# A nanobody interface on a Haloplanus litoreus ArsR family regulator

The nanobody covered a surface of the Haloplanus litoreus ArsR family transcriptional regulator formed mainly by one helix face, a short helical turn and the loops beside it. Small hydrophobic side chains lay there among charged ones. All structures were modelled, and every gain, loss or lack of change described here was computed rather than measured.

Target sequence: MTRPRRPLGRALDAVGDPLRRRVLLALLEHGPDAASGVDAEAVAPSTADPDQLTTSLVHVHLPKLSDLGYVRWDRETTYVRRGPAFSEVAPLVRLLHDHRTDLPYAWP

Starting nanobody: QVQLVESGGGLVQPRGSLRLSCAASGFTLRPYYMSWYRQAPGKEREMVSTIDGLVDSTNYSDSVKGRFTISRDNAKNTVYLHMNSLKPEDTAVYYCNAVAGKRTPWGQGTQVTVSS

This is the structural model for those sequences.
Amino acid sequence: MTRPRRPLGRALDAVGDPLRRRVLLALLEHGPDAASGVDAEAVAPSTADPDQLTTSLVHVHLPKLSDLGYVRWDRETTYVRRGPAFSEVAPLVRLLHDHRTDLPYAWP
Amino acid sequence: QVQLVESGGGLVQPRGSLRLSCAASGFTLRPYYMSWYRQAPGKEREMVSTIDGLVDSTNYSDSVKGRFTISRDNAKNTVYLHMNSLKPEDTAVYYCNAVAGKRTPWGQGTQVTVSS
Repeated sequence: MTRPRRPLGRALDAVGDPLRRRVLLALLEHGPDAASGVDAEAVAPSTADPDQLTTSLVHVHLPKLSDLGYVRWDRETTYVRRGPAFSEVAPLVRLLHDHRTDLPYAWP
Repeated sequence: QVQLVESGGGLVQPRGSLRLSCAASGFTLRPYYMSWYRQAPGKEREMVSTIDGLVDSTNYSDSVKGRFTISRDNAKNTVYLHMNSLKPEDTAVYYCNAVAGKRTPWGQGTQVTVSS
């Protein structure tokens, strides 16, 4: 439960976390017509603790993105699709990704 | 049916080269973190190389750095392991796996044997 923010504020909040950035970027590159979606656990680095990764995705990150309308997701499989408001965050993700070599820090 | 099928193994002379392939079916490789592992007889399976599918960054175990190269071809939905300067110590069954923490079944692997 959060107060509504202006669209830029919502988008900036969404990209504030590395796992959320990876999920959103994967959805951007997967395309709008993906029938099966993207497995959010599979886009994480192989060195991540699997149980901790699943807990944070299921209880924090995917619910947050879903509440913003940026994703729809299946709780049992952690498969994720673009949500009805994905177009609000997509330009920010695309901008950051396309200019990632200009950033003074790692992306995503 | 999600499947990863390894191929390209064989018998090779020391200092030889080999290219392994990992063909994915039932899902698209592109966004996923992909890894090669190997298991020699009597040893635990060990990580050899990884590729981050989102940014194409790669990592290698110390034992293979400078000799092996991981790459992917998204059009063929396939990940490769280019192995150069092969040594008898590289003899193992090689496996790929697309999903950390996900129950993707291990395939049968592909045998690499470097003669001594």

Numbering is sequential along each chain, with no antibody scheme, and residues belong to the binder unless marked as the target's. At the start, CDR1 reached from target A26 and E29 on the helix to the stretch between target V38 and P45. CDR2 met target R22, L25 and A26, and V99 of CDR3 rested on target A42. Each trial was made from and compared with the parent, the best design up to that point.

## CDR1 and CDR2 along the target helix

In trial 1, R30K+D52P scored far below the parent. R30 in CDR1 had formed a salt bridge with target E29, and D52 in CDR2 another with target R22. The variant could not be placed reliably, so its contacts were unknown. Proline removes the charge and constrains the backbone, which suggested D52P as the harsher mutation, but the two were not separated.

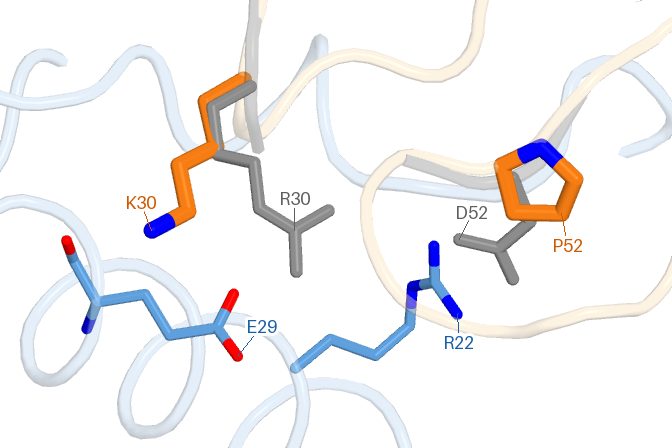
R30K+D52P laid onto the parent's pose beside target R22 and E29, with old side chains gray, new ones orange and target residues blue. The close-ups each come from a single predicted structure, whose polar contacts are dashed; the text goes by what most predictions agree on, which may be fewer bonds.

P31V+A100G raised predicted affinity in trial 2, and the variant became the parent. In CDR1, P31 had packed against target A26 and V38, whereas V31 lay along target A26, E29 and H30. In CDR3, A100 had only grazed target E41, and G100 made no lasting contact. Valine may have fitted the helix face better, although either mutation could have helped by freeing its loop.

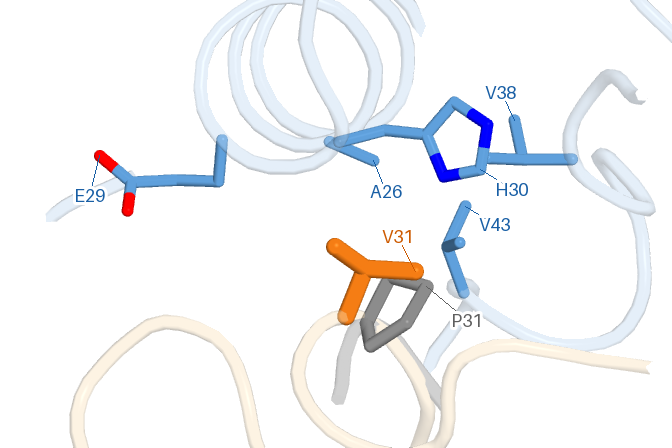
P31V with target A26, E29, H30, V38 and V43.

## CDR1 and CDR3 around the helical turn

Trial 3, R103G, left predicted affinity about unchanged and was not kept. R103 in CDR3 had made a salt bridge with target D39, packed against target T77 and hydrogen-bonded to its backbone. Glycine merely brushed target D39, and the salt bridge from K102 to target E41 also went, while V99 gained contact with target S46. These charge pairs apparently added little net benefit, as is common where water competes for them.

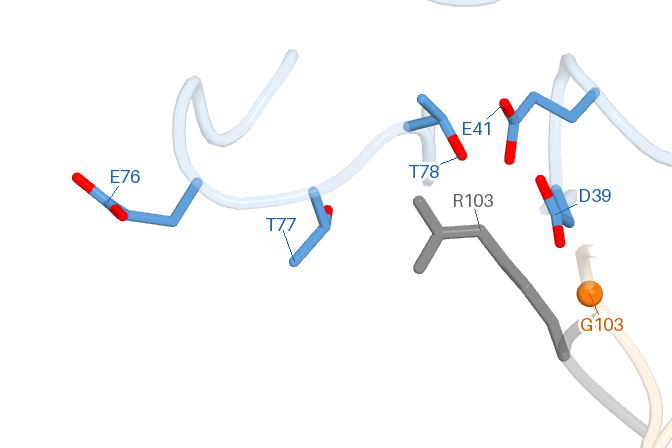
R103G with target D39, E41 and T77.

Y32F underperformed the parent in silico in trial 4. Y32 in CDR1 had sat against target V38, A42 and V43 and hydrogen-bonded to the backbone of target D39. Phenylalanine touched target A26, V38 and V43 without that bond, and the pose shifted, taking V31 off target A26 and E29. The tyrosine hydroxyl therefore seemed to help hold the loop in register.

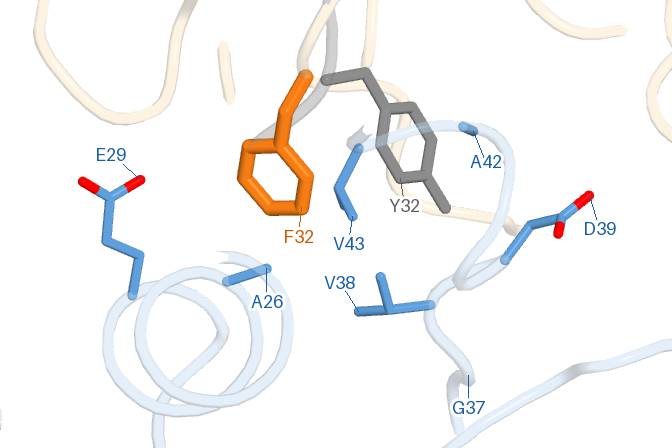
Y32F with target A26, V38, D39, A42 and V43.

In trial 5, Y33N was predicted to boost binding and was carried forward. Y33 in CDR1 had lain against target R22, A44 and P45. Asparagine preserved the backbone-to-backbone hydrogen bond with target A42 and added hydrogen bonds to target R22 and the backbone of target A44. A compact amide probably suited these polar groups better than a large ring.

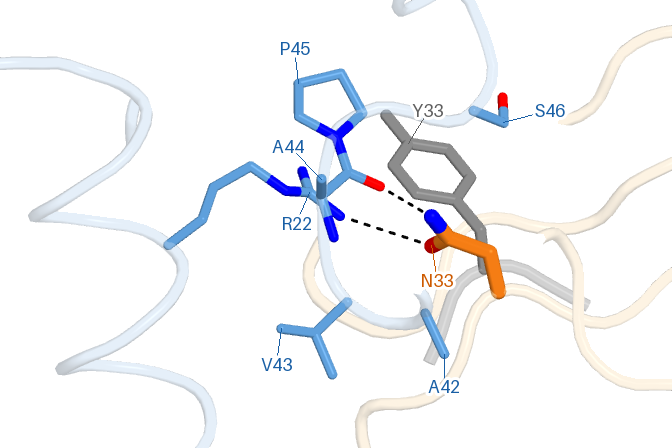
Y33N with target R22, A42, A44 and P45.

K102H scored about level with the parent in trial 6, and lysine stayed. K102 in CDR3 had made a backbone hydrogen bond to target D39 and a salt bridge with target E41, while histidine only skimmed both residues. V31 gained contact with target V43. Either this compensated, or the lysine's bonds had contributed little.

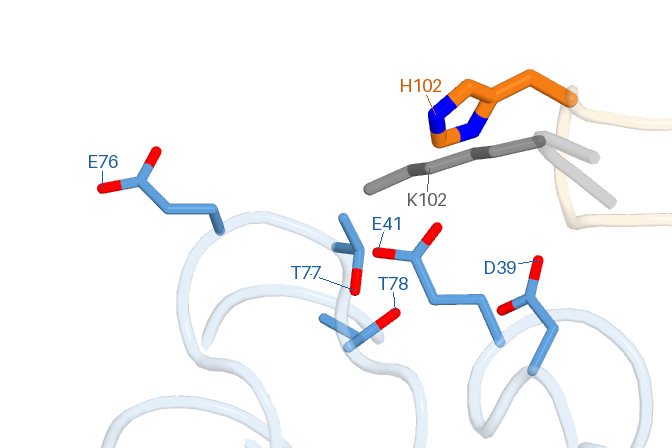
K102H with target D39, E41 and T77.

## The helix face and its borders

Predicted affinity fell with D52Y in trial 7. The aspartate's salt bridge with target R22 gave way to a glancing contact between tyrosine and target S46. Because this mutation was made alone, it suggested that a small acidic side chain opposite the arginine was worth more than aromatic bulk.

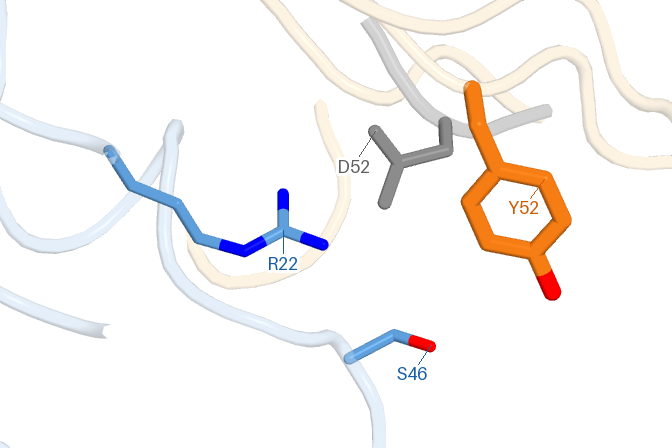
D52Y with target R22 and S46.

Trial 8, L54D, was predicted to diminish binding sharply. L54 in CDR2 had covered target R22, L25 and A26, and no dependable pose emerged with aspartate. Despite the nearby arginine, this patch presumably needed a nonpolar partner, since burying a carboxylate against leucine and alanine strips it of water with little in return.

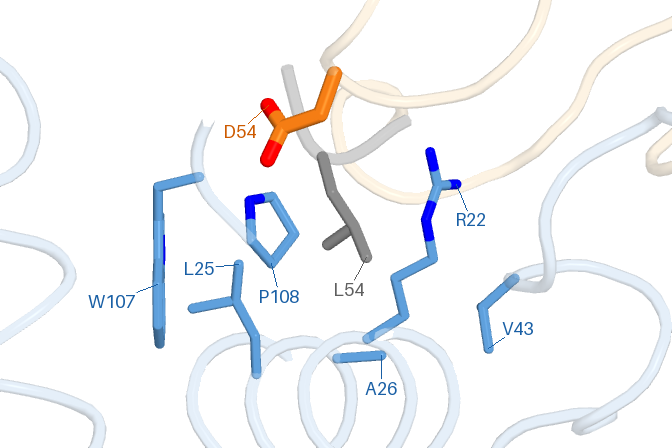
L54D with target R22, L25 and A26.

In trial 9, V31F+G100K+R103L scored far below the parent. F31 retained target E29 and H30 but lost the valine's contact with target A26. Position 100 exchanged faint contacts with target D39, E41 and A42 for one with target P50, and L103 lost the arginine's packing against target Y79. The pose moved, and Y32 lost both target V38 and its bond to the backbone of target D39. Extra bulk at position 31 or 100 may have displaced CDR1, though no single mutation could be blamed.

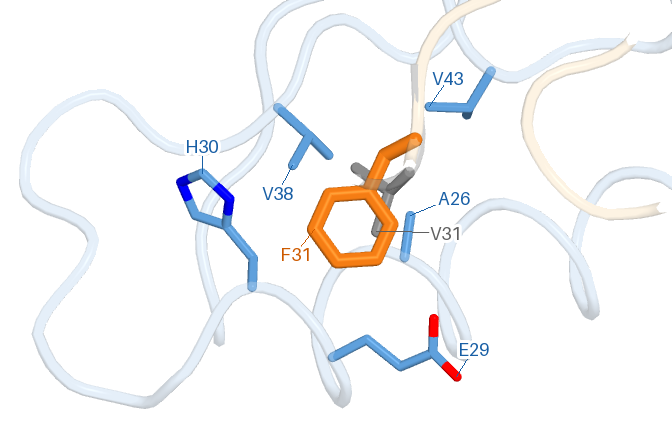
V31F with target A26, E29 and H30.

N33D+G101V caused a large fall in predicted affinity in trial 10. N33 had hydrogen-bonded with target R22, A42 and A44, and G101 in CDR3 had lightly touched target D39 and A42. The modelled complex was too uncertain to assign new contacts. Aspartate lacks the amide's hydrogen-bond donor, and valine restricts a backbone that glycine leaves flexible, so either could have been responsible.

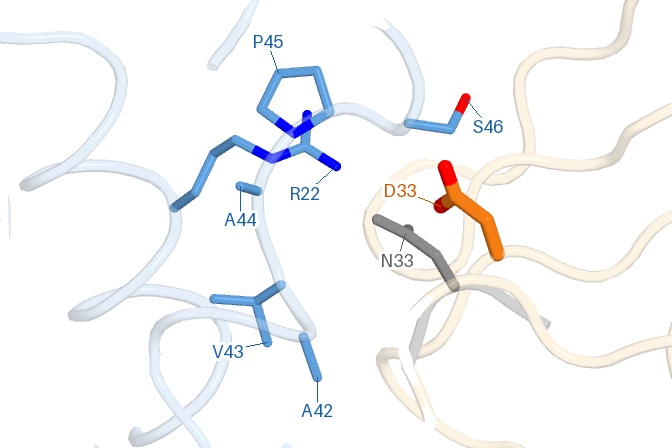
N33D with target R22, A42 and A44.

L54F+R103L performed much like the parent in silico in trial 11 and was not adopted. F54 kept the leucine's contacts with target R22, L25 and A26 and also reached target P108. L103 lay against target Y79, as the arginine had. Unless the two effects cancelled, the helix patch appeared to accept a larger hydrophobic residue without rewarding it.

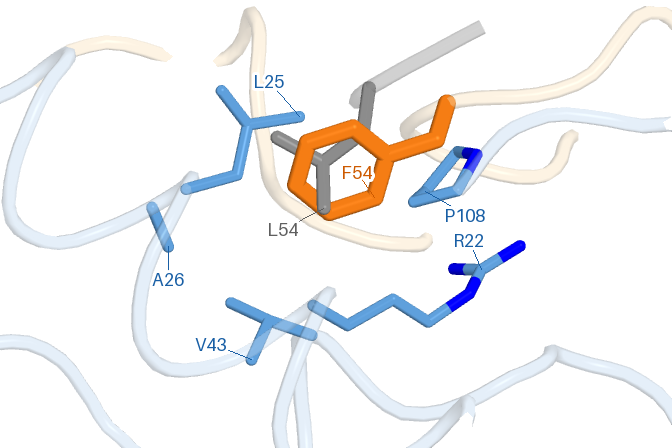
L54F with target R22, L25, A26 and P108.

## The target loops flanking the turn

In trial 12, T104I scored above the parent and was retained. T104 in CDR3 had no persistent target contact, and isoleucine only just reached target D39. Elsewhere, Y32 gained a further hydrogen bond to target D39, R103 formed a salt bridge with the same residue, and N33 added a bond to the backbone of target A42. The benefit was probably indirect, arising from how the neighbouring residues settled.

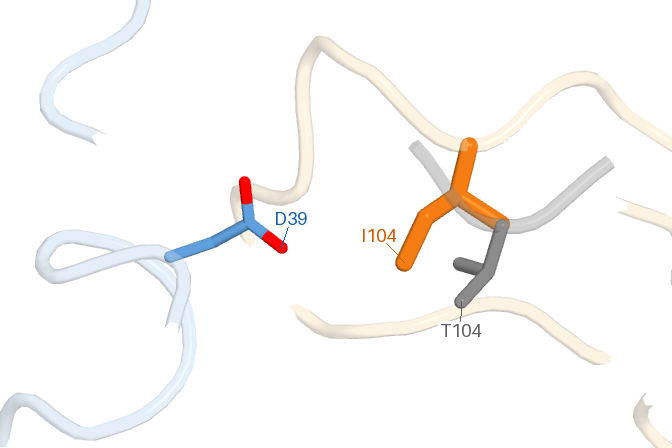
T104I with target D39.

Trial 13, N33D+T50F, underperformed the parent in silico by a wide margin. N33 had bonded to target R22 and the backbone of target A42 and A44, and had packed against target S46, which T50 in CDR2 only grazed. No trustworthy pose was obtained. A second large loss involving N33D pointed to a need for the amide, although crowding by F50 remained possible.

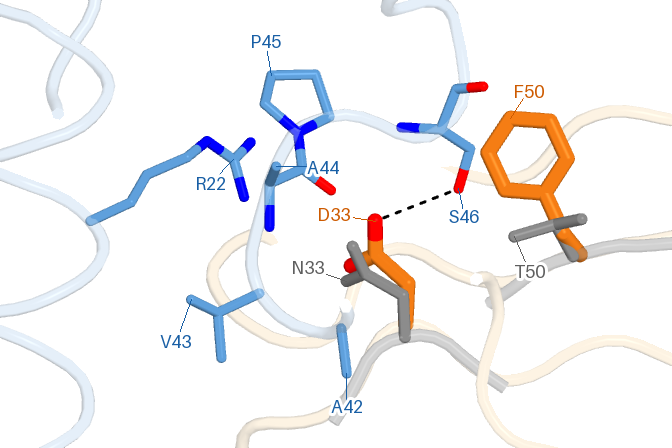
N33D+T50F with target R22, A42, A44 and S46.

Y32R lowered predicted affinity in trial 14. Tyrosine had packed against target V38, D39 and A42 and hydrogen-bonded to target D39, but arginine kept only the contact with target A42. Next door, N33 lost its bonds to that alanine. A flexible positive side chain seemed a poor substitute for the ring and hydroxyl, even beside an acidic residue.

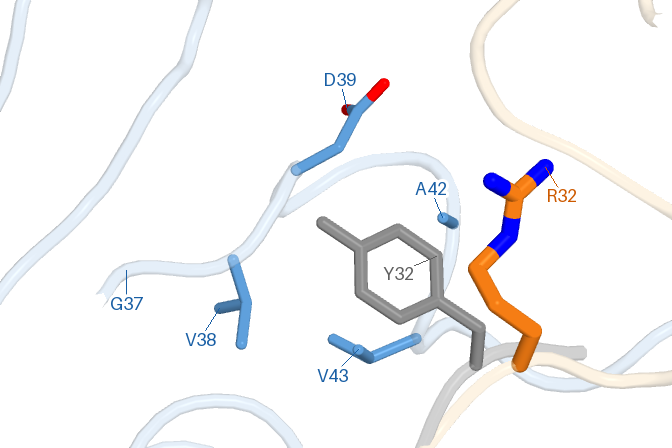
Y32R with target V38, D39 and A42.

In trial 15, Y32F+T50S+G100A was predicted to diminish binding greatly. F32 sat against target V38, A42 and V43 without the tyrosine's hydrogen bonds to target D39. S50 lost a marginal contact with target S46, and A100 pressed on target E41, which glycine had scarcely reached. The missing hydroxyl probably contributed, as in trial 4, but the contacts did not explain the larger drop.

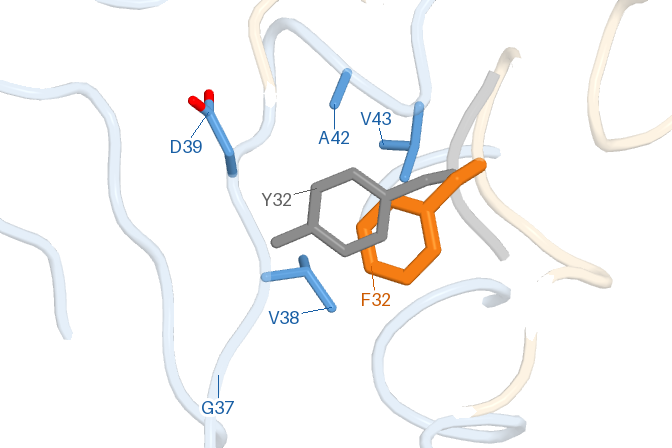
Y32F with target V38, D39, A42 and V43.

R30S+D56G+V99P outperformed the parent in silico in trial 16 and replaced it. S30 gave up the arginine's salt bridge and hydrogen bond with target E29, and position 56 in CDR2 had no stable contact before or after. P99, like valine, lightly touched target E41 and A42. D52 gained packing against target S46 and a hydrogen bond to its backbone, while R103 lost its salt bridge with target D39. A change in loop shape or stiffness was a plausible cause, but no mutation was isolated.

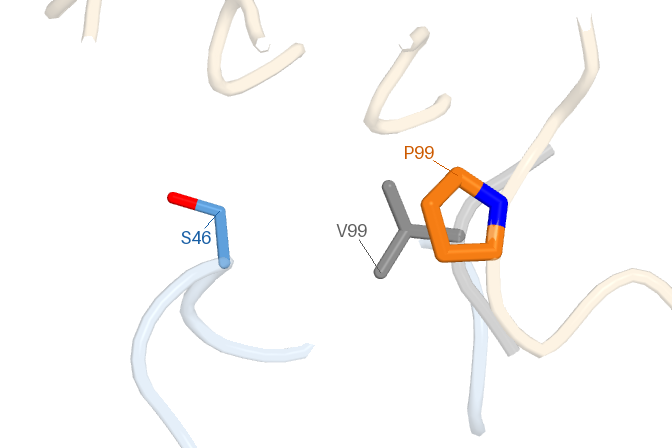
V99P with target S46.

## The interface as a whole

The design from trial 16 was the best overall and scored far above the starting nanobody, with a confidently predicted interface. It carried R30S+P31V+Y33N+D56G+V99P+A100G+T104I.

Final nanobody: QVQLVESGGGLVQPRGSLRLSCAASGFTLSVYNMSWYRQAPGKEREMVSTIDGLVGSTNYSDSVKGRFTISRDNAKNTVYLHMNSLKPEDTAVYYCNAPGGKRIPWGQGTQVTVSS

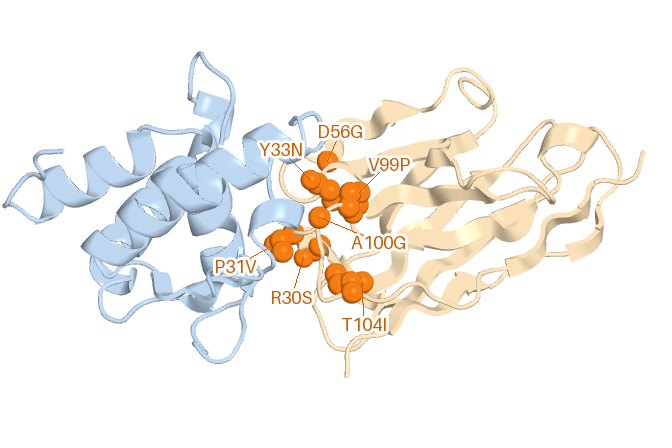
The final complex, with the target pale blue, the binder pale orange and side chains that differ from the start as orange spheres.

The predictions favored an interface carried by binder positions 32, 33, 52 and 54. Tyrosine was preferred at 32, where it packed against target V38 and A42 and hydrogen-bonded to target D39, and a small neutral amide at 33, where it engaged the backbone of target A42 and A44. Position 52 did best with aspartate, between target R22 and S46. Position 54 called for a hydrophobic side chain, leucine or phenylalanine, over target R22, L25 and A26.

Around this core, the predictions favored isoleucine at 104 and, within combined mutations, valine at 31, proline at 99 and glycine at 100. The salt bridges from positions 30, 102 and 103 appeared dispensable. The computed results argued against removing the hydroxyl or ring at 32, replacing the acid at 52 and placing an acid at 54. Less directly, since these changes were never tried alone, they also disfavored aspartate at 33 and added bulk at 31, 50, 100 or 101.